Biochemist: The target is a type II toxin-antitoxin system HicB family antitoxin from an Anaerolineae bacterium, possibly just one domain.

Target sequence: MNNNPQHDLAYYLTLPYTIEVIADEDGGWFVHIPLLEGCMSQGDTWEEVLEMINDAKEGWLWVALKYGHIIPEPSVIEMQALQVE

Starting antibody Fv: VH: DVQLQESGPSLVKPSQTLSLTCSVTGDSITRDSWSWIRKFPGNRLEYMGYVRSDDYTYYNPSLKSRISITRDTSKNQYYLDLNSVTTEDTATYYCANILLDYWGQGTLVTVSA VL: DIVLTQSPATLSVTPGNSVSLSCRASQSILILLHWYQQKSHESPRLLIKYASILHSGIPSRFRGRGRGTRFRLSINSVETEDFGMYFCQQAFSDLNTFGGGTKLEIK

Modelled complex:
């Protein structure tokens, strides 16, 4: 029986967190994970942006686990919809 | 914005307890966790420990027998007590939030007979 | 404890030139490495978090990179306000530790 609402890092890294990507007028990209407050990055290309936001997500989650911060999870409906494939 | 300010004595005698206060303005201390860090002469930084919003504490193992970090939510303050100080405890002491993105200005404490 | 070794200890540069500072960890810390600037008589200022993520309000001439045990902070076209101490800090272990610092000074 799981008495701890938090799991390990690997569990959270499998969850389908939404990434919002906003084009910068200067030709770059700003990205963030709305559910993970303060988890954001920017980059010049799609490849750079995806790599940087994945690193930011990993770091954000690690630090949250280290300090016992609450980690929000995507809704159960969203997780089921993404896993149907 | 969150602001932090250290206060306390600038001179402490060996074997006494060093006691510092961090006053937090701009937000309630109940919304974050709070750290103490010190910088020795020669620019060496040492993380001392933190207190969480649920009063859980973590202390640097090298200080664990001598350190206490507490808070008073009614005053929006948190505190450092370091017992049995020696001249090796002479440093600039900083308060900061747990993620270390907000820092106080620092206060120099000299331990000298 | 995780030891962070910064090099060089002192770096002299003419404003307008670019520099790179090194931080090496005694074991892998993934990307859990932060960079701070500390000028004389000031508190530390967070520059870069998680090895490469620019902190809010920090000029884009600062760039971090690295993973595992080797990390670098780059400053393109150093400005006079950039002189001071630079520290790396790891957040991987329960105990945060800091590097010994690199002093950036005018040549």
């Amino acid at each position: 029986m799981n008495n701890n609402p938090q799991h390990d890092l690997a569990y959270y890294l499998t969850l389908p967190y939404t990434i919002e990507v906003i084009a910068d007028e200067d030709g770059g990209w700003f990205v963030h994970i709305p559910l993970l407050e303060g988890c954001m990055s920017q980059g010049d290309t799609w490849e750079e942006v995806l790599e940087m936001i994945n690193d930011a997500k990993e770091g954000w989650l690690w630090v949250a686990l280290k300090y016992g911060h609450i980690i929000p999870e995507p809704s159960v409906i969203e997780m089921q919809a993404l896993q149907v494939e | 914005d969150v602001q932090l300010q250290e206060s306390g004595p600038s001179l402490v005698k060996p074997s006494q307890t060093l006691s510092l206060t961090c006053s937090v303005t701009g937000d309630s201390i109940t919304r974050d966790s709070w750290s103490w860090i010190r910088k020795f002469p020669g620019n060496r930084l040492e993380y001392m420990g933190y207190v969480r919003s649920d009063d859980y504490t973590y202390y640097n193992p090298s200080l664990k027998s001598r350190i206490s970090i507490t808070r008073d939510t009614s005053k929006n303050q948190y505190y450092l007590d370091l017992n049995s100080v020696t001249t090796e405890d002479t440093a600039t002491y900083y308060c900061a939030n747990i993620l270390l993105d907000y820092w106080g200005q620092g206060t120099l404490v000299t331990v000298s007979a | 404890d995780i030891v962070l070794t910064q090099s060089p200890a002192t770096l002299s540069v003419t404003p307008g030139n670019s520099v790179s500072l090194s931080c090496r960890a005694s074991q892998s810390i993934l990307i859990l490495l932060h960079w701070y600037q500390q000028k004389s008589h000031e508190s530390p200022r967070l520059l870069i978090k998680y090895a490469s993520i620019l902190h809010s309000g920090i000029p884009s001439r600062f760039r971090g990179r690295g993973r595992g045990t080797r990390f670098r902070l780059s400053i393109n076209s150093v400005e006079t306000e950039d002189f001071g101490m630079y520290f790396c800090q790891q957040a991987f272990s329960d105990l945060n530790t800091f590097g010994g610092g690199t002093k950036l000074e005018i040549k």

Structural biologist: All structures and binding outcomes here are computed, not measured.

Biochemist: Numbering each chain sequentially, what do VL I31→V and VL Y50→I do?

Structural biologist: They are predicted to strengthen binding, and become the current lead. In CDR-L1, VL V31 packs against the target's D55, which isoleucine only grazed. In CDR-L2, VL I50 keeps tyrosine's contact with the target's G59 and trades V63 for W60. Framework VL R65 gains contacts too, including a salt bridge to the target's E48, although CDR-L3 loses hydrogen bonds. Smaller side chains may seat better against this helix, but neither mutation can take sole credit.

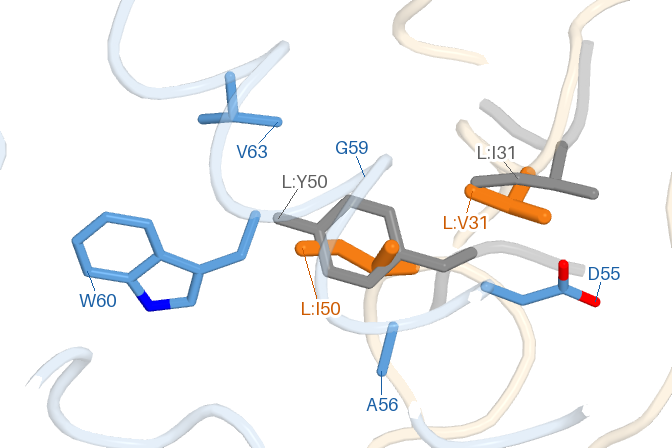
VL I31→V and Y50→I near the target's D55, G59, W60 and V63, with old side chains gray, new ones orange and target residues blue. Here and below, any dashes link polar atoms that lie close in one sampled model; the description keeps to bonds found in a majority of the models.

Biochemist: What about VL S52→N?

Structural biologist: Computed binding goes up, so it joins the lead. Serine hardly reached the target. Asparagine hydrogen-bonds to the target's strand residue S41 and to the backbone of helical M52, and packs against M52. Its amide can both donate and accept, which probably suits linking strand and helix.

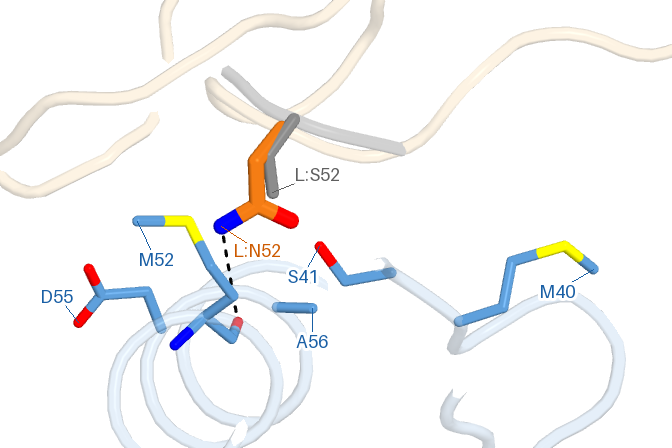
VL S52→N beside the target's S41, M52 and A56.

Biochemist: And VL L32→F, in CDR-L1?

Structural biologist: It is predicted to bind far worse. Leucine rests against the target's W62; phenylalanine keeps that contact and adds V63. The contacts don't explain the drop, though a rigid ring may fit poorly here.

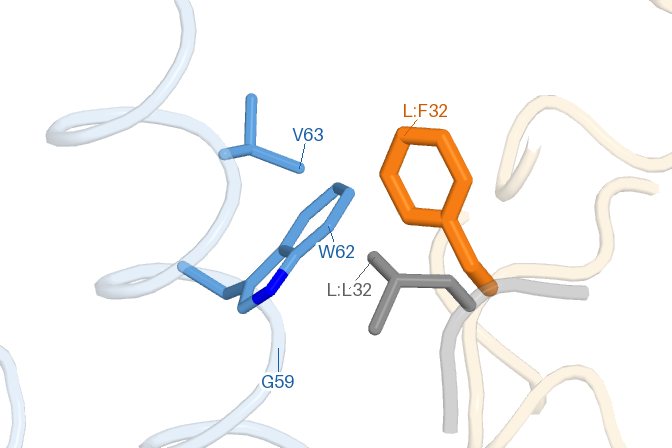
VL L32→F with the target's G59, W62 and V63.

Biochemist: How does VL L32→W with VL I50→K fare?

Structural biologist: It comes out far behind in the prediction. The complex cannot be placed reliably, so the new contacts are unknown. Tryptophan may crowd the target's W62, and lysine brings a charge where isoleucine lay against G59. Either could be responsible.

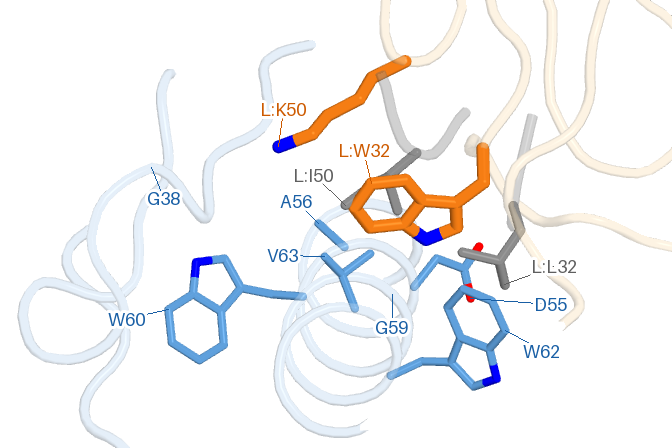
VL L32→W and I50→K near the target's G59, W60 and W62.

Biochemist: What happens with VL N52→I?

Structural biologist: That is inferior by the score. Isoleucine packs against the target's S41, M52, D55 and A56, but asparagine's hydrogen bonds are gone. Extra packing apparently cannot replace them.

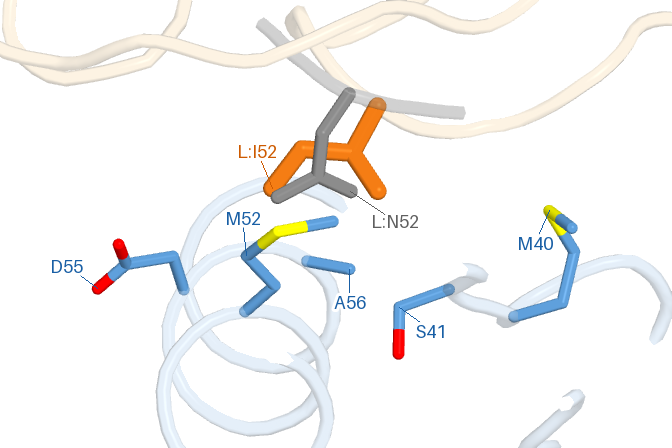
VL N52→I among the target's S41, M52, D55 and A56.

Biochemist: Suppose the step is VL V31→H plus VL I50→N?

Structural biologist: Computed binding falls steeply, and no dependable pose emerges. Compact nonpolar residues lying against the target's D55 and G59 both become polar. Burying polar groups without partners is costly, a possible cause, but the two effects can't be separated.

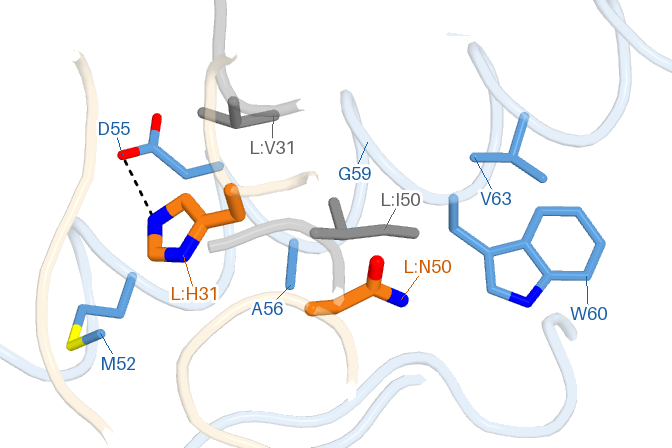
VL V31→H and I50→N near the target's D55 and G59.

Biochemist: And VL I53→V, in CDR-L2?

Structural biologist: It is predicted to weaken binding greatly. Isoleucine packs on the target's A56, whereas valine meets M40 and S41 in a shifted pose. Framework VL R67 also loses its salt bridge to the target's E58. That one extra carbon may help hold the antibody in register.

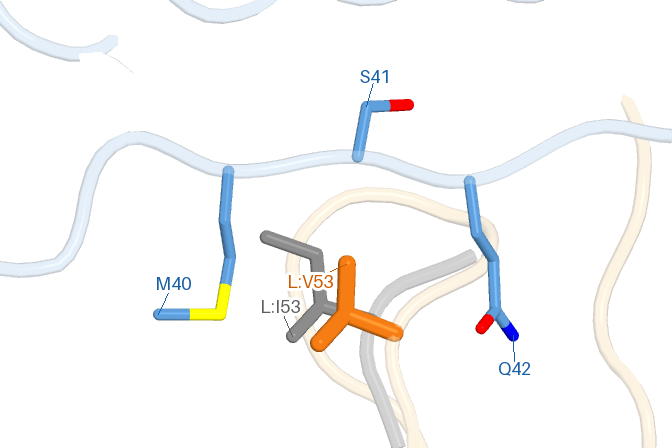
VL I53→V with the target's M40, S41 and Q42, the old binder overlaid on the new pose.

Biochemist: What comes of VH I98→S with VL I50→Y?

Structural biologist: The pair is about level by the score, and the lead stays. In CDR-H3, VH S98 still packs on the target's Y67 and adds hydrogen bonds to Y67 and H69. The pose moves, and VL Y50 meets the target's A56 instead of G59. VL L32 loses the target's W62, and VL N52 loses M52, so gains on VH may offset losses on VL.

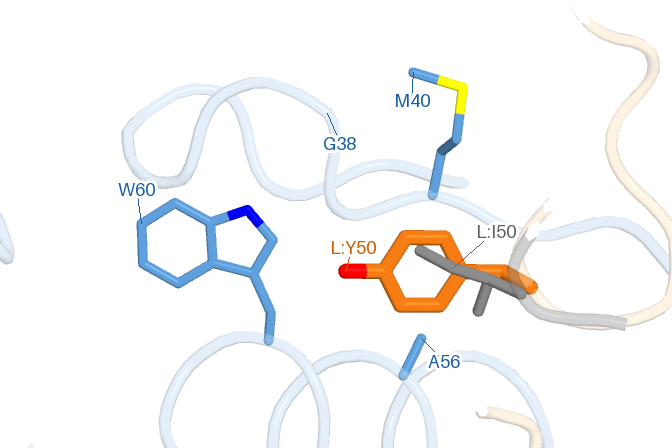
VL I50→Y near the target's M40, A56 and W60, the old binder overlaid on the new pose.

Biochemist: How about VL N52→D and VL I53→N?

Structural biologist: They come out behind in the prediction. The pose shifts, and VL N53 gives up the target's A56 to take over hydrogen bonds with S41 and the M52 backbone. VL D52 loses those bonds and sits near the target's D55. Repulsion between the two acids plausibly contributes, as may the lost packing.

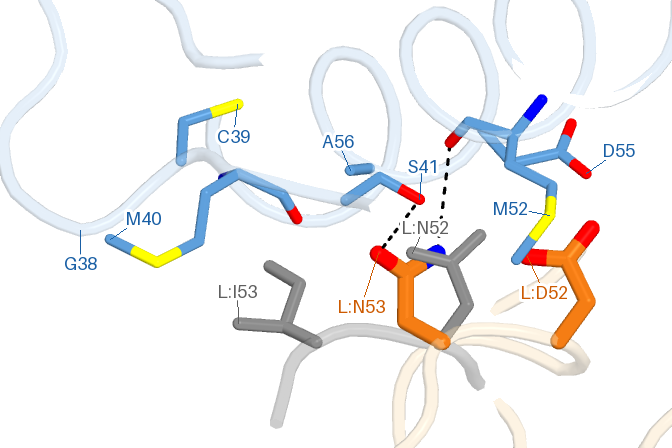
VL N52→D and I53→N around the target's S41, M52, D55 and A56.

Biochemist: What does VL L32→Y give?

Structural biologist: Much worse predicted binding, with no trustworthy pose. Phenylalanine and tyrosine each fare badly alone, as does tryptophan in a pair. The space beside the target's W62 seems to suit leucine better than an aromatic ring.

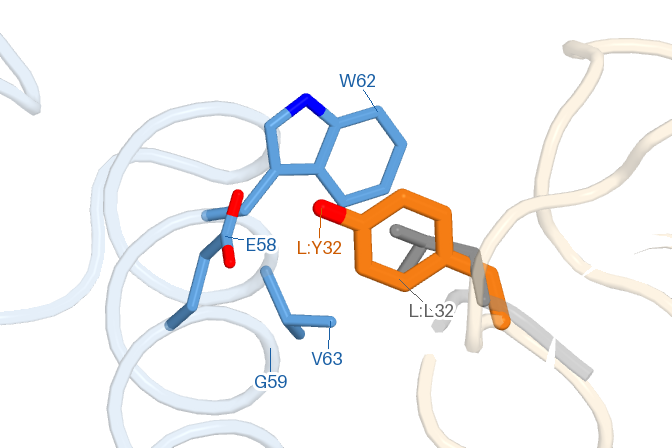
VL L32→Y near the target's G59, W62 and V63.

Biochemist: And VH S33→Y together with VL L30→R?

Structural biologist: That is superior by the score and becomes the current lead. In CDR-H1, serine had no consistent contact, while VH Y33 reaches the target's Y67. In CDR-L1, leucine only brushed the target's E58 and W62, while VL R30 forms a salt bridge with E58. Both longer side chains find chemically suitable partners, so either or both may help.

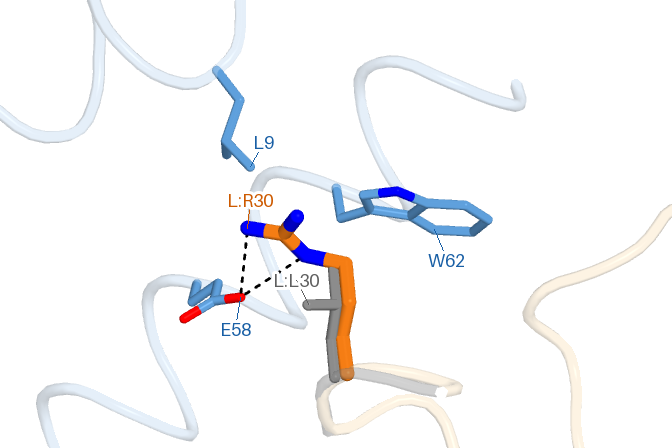
VL L30→R with the target's L9, E58 and W62.

Biochemist: What about VH L99→M with VL I50→Q?

Structural biologist: Computed binding goes down sharply. VH M99, in CDR-H3, keeps the target's Y67 and VL Q50 keeps G59, and both add V63. However, VL N52 loses its backbone hydrogen bond to the target's S41, and VL R63 its salt bridge to E48. Glutamine may unsettle CDR-L2, but methionine could share the blame.

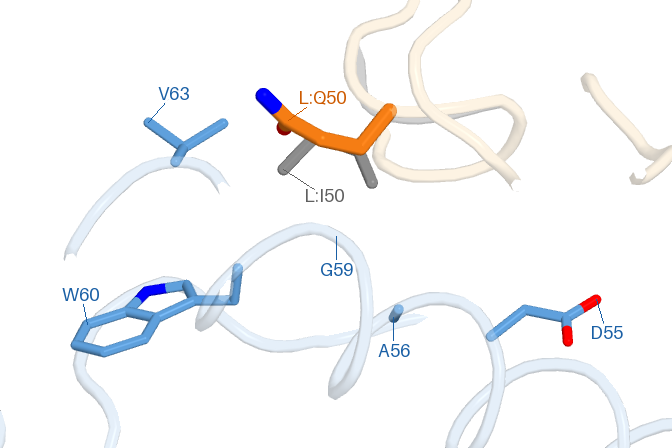
VL I50→Q near the target's G59, W60 and V63.

Biochemist: How does VH I98→G do?

Structural biologist: It is predicted to bind worse. Glycine makes a backbone hydrogen bond to the target's Y67 but loses the packing, which isoleucine and serine both supplied. Some VL contacts with the target's M40, Q42 and E48 also go. A side chain here probably helps steady the interface.

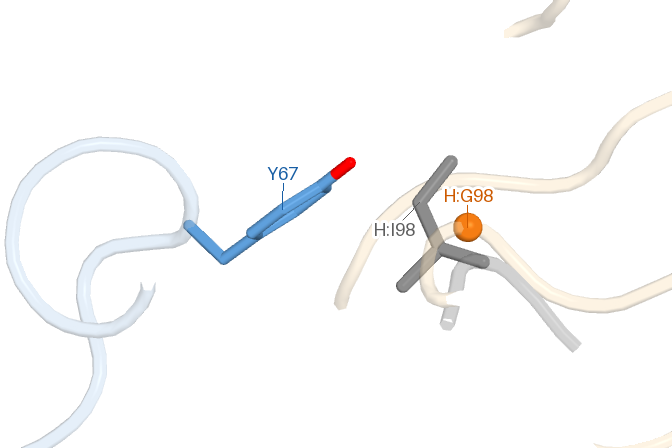
VH I98→G beside the target's Y67.

Biochemist: And VL I50→R with VL N52→F?

Structural biologist: They are far inferior by the score, and the pose is too uncertain to read. Arginine brings bulk and charge to the position facing the target's G59, while phenylalanine cannot make asparagine's side-chain hydrogen bonds. Either might disrupt the fit.

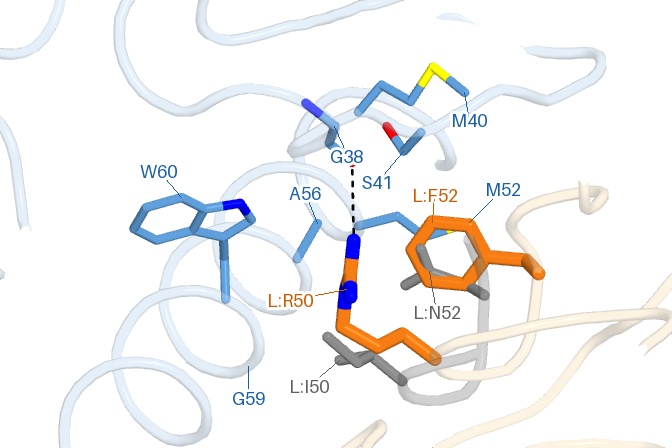
VL I50→R and N52→F near the target's S41, M52, G59 and W60.

Biochemist: What happens with VL R30→L and VL N52→S?

Structural biologist: These reversions are predicted to weaken binding. VL L30 loses the salt bridge to the target's E58 and just skims W62. VL S52 only grazes S41 and M52, without the hydrogen bonds. That fits the earlier gain from asparagine, but doesn't isolate arginine's worth.

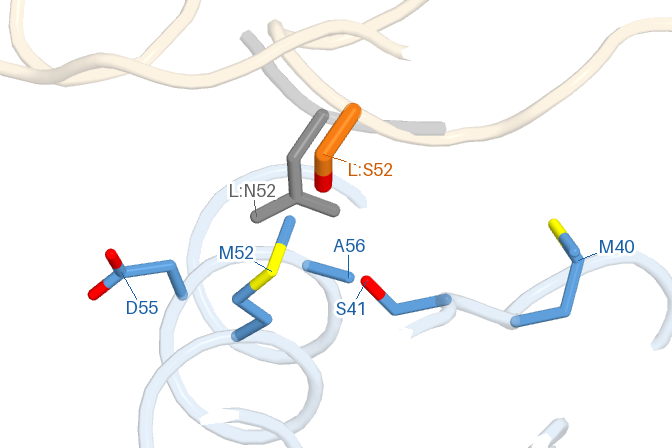
VL N52→S with the target's S41, M52 and A56.

Biochemist: Which design is best overall?

Structural biologist: The one carrying VH S33→Y and VL L30→R, I31→V, Y50→I and S52→N. It has a confidently modelled interface and is predicted to bind far better than the start.

Final sequence: VH: DVQLQESGPSLVKPSQTLSLTCSVTGDSITRDYWSWIRKFPGNRLEYMGYVRSDDYTYYNPSLKSRISITRDTSKNQYYLDLNSVTTEDTATYYCANILLDYWGQGTLVTVSA VL: DIVLTQSPATLSVTPGNSVSLSCRASQSIRVLLHWYQQKSHESPRLLIKIANILHSGIPSRFRGRGRGTRFRLSINSVETEDFGMYFCQQAFSDLNTFGGGTKLEIK

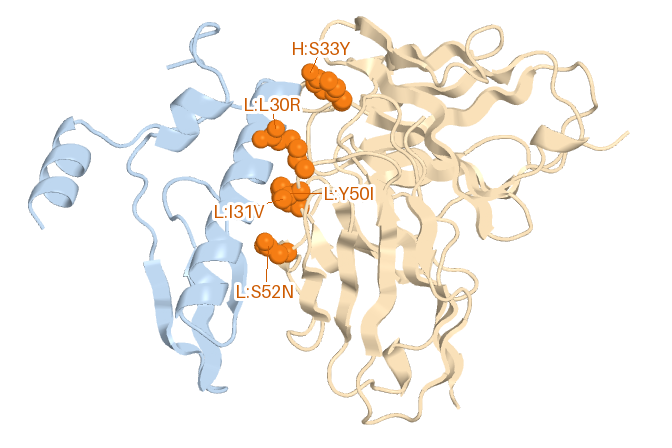
The final complex, with the target pale blue, the binder pale orange and side chains that differ from the start as orange spheres.

Biochemist: So what does this target want from a binder?

Structural biologist: The predictions favor moderately sized nonpolar side chains along the target's helix: VL V31 on D55, VL L32 on W62, VL I50 on G59 and VL I53 on A56 and M40. They favor a neutral amide at VL 52, linking the target's S41 and M52, and packing around its Y67 from VH Y33, I98 and L99.

Charges are complementary in the best model. VL R30, R63, R65 and R67 pair with the target's acidic D44, E48, D55 and E58. CDR-L3 holds the target's K66 through backbone hydrogen bonds and a salt bridge from VL D94, though only R30 among these residues is varied.

The predictions argue against aromatics at VL 32, valine at VL 53, glycine at VH 98 and losing the amide at VL 52. Lysine, arginine, asparagine or glutamine at VL 50, and an acid near the target's D55, also look unfavorable, although each appears only alongside another mutation.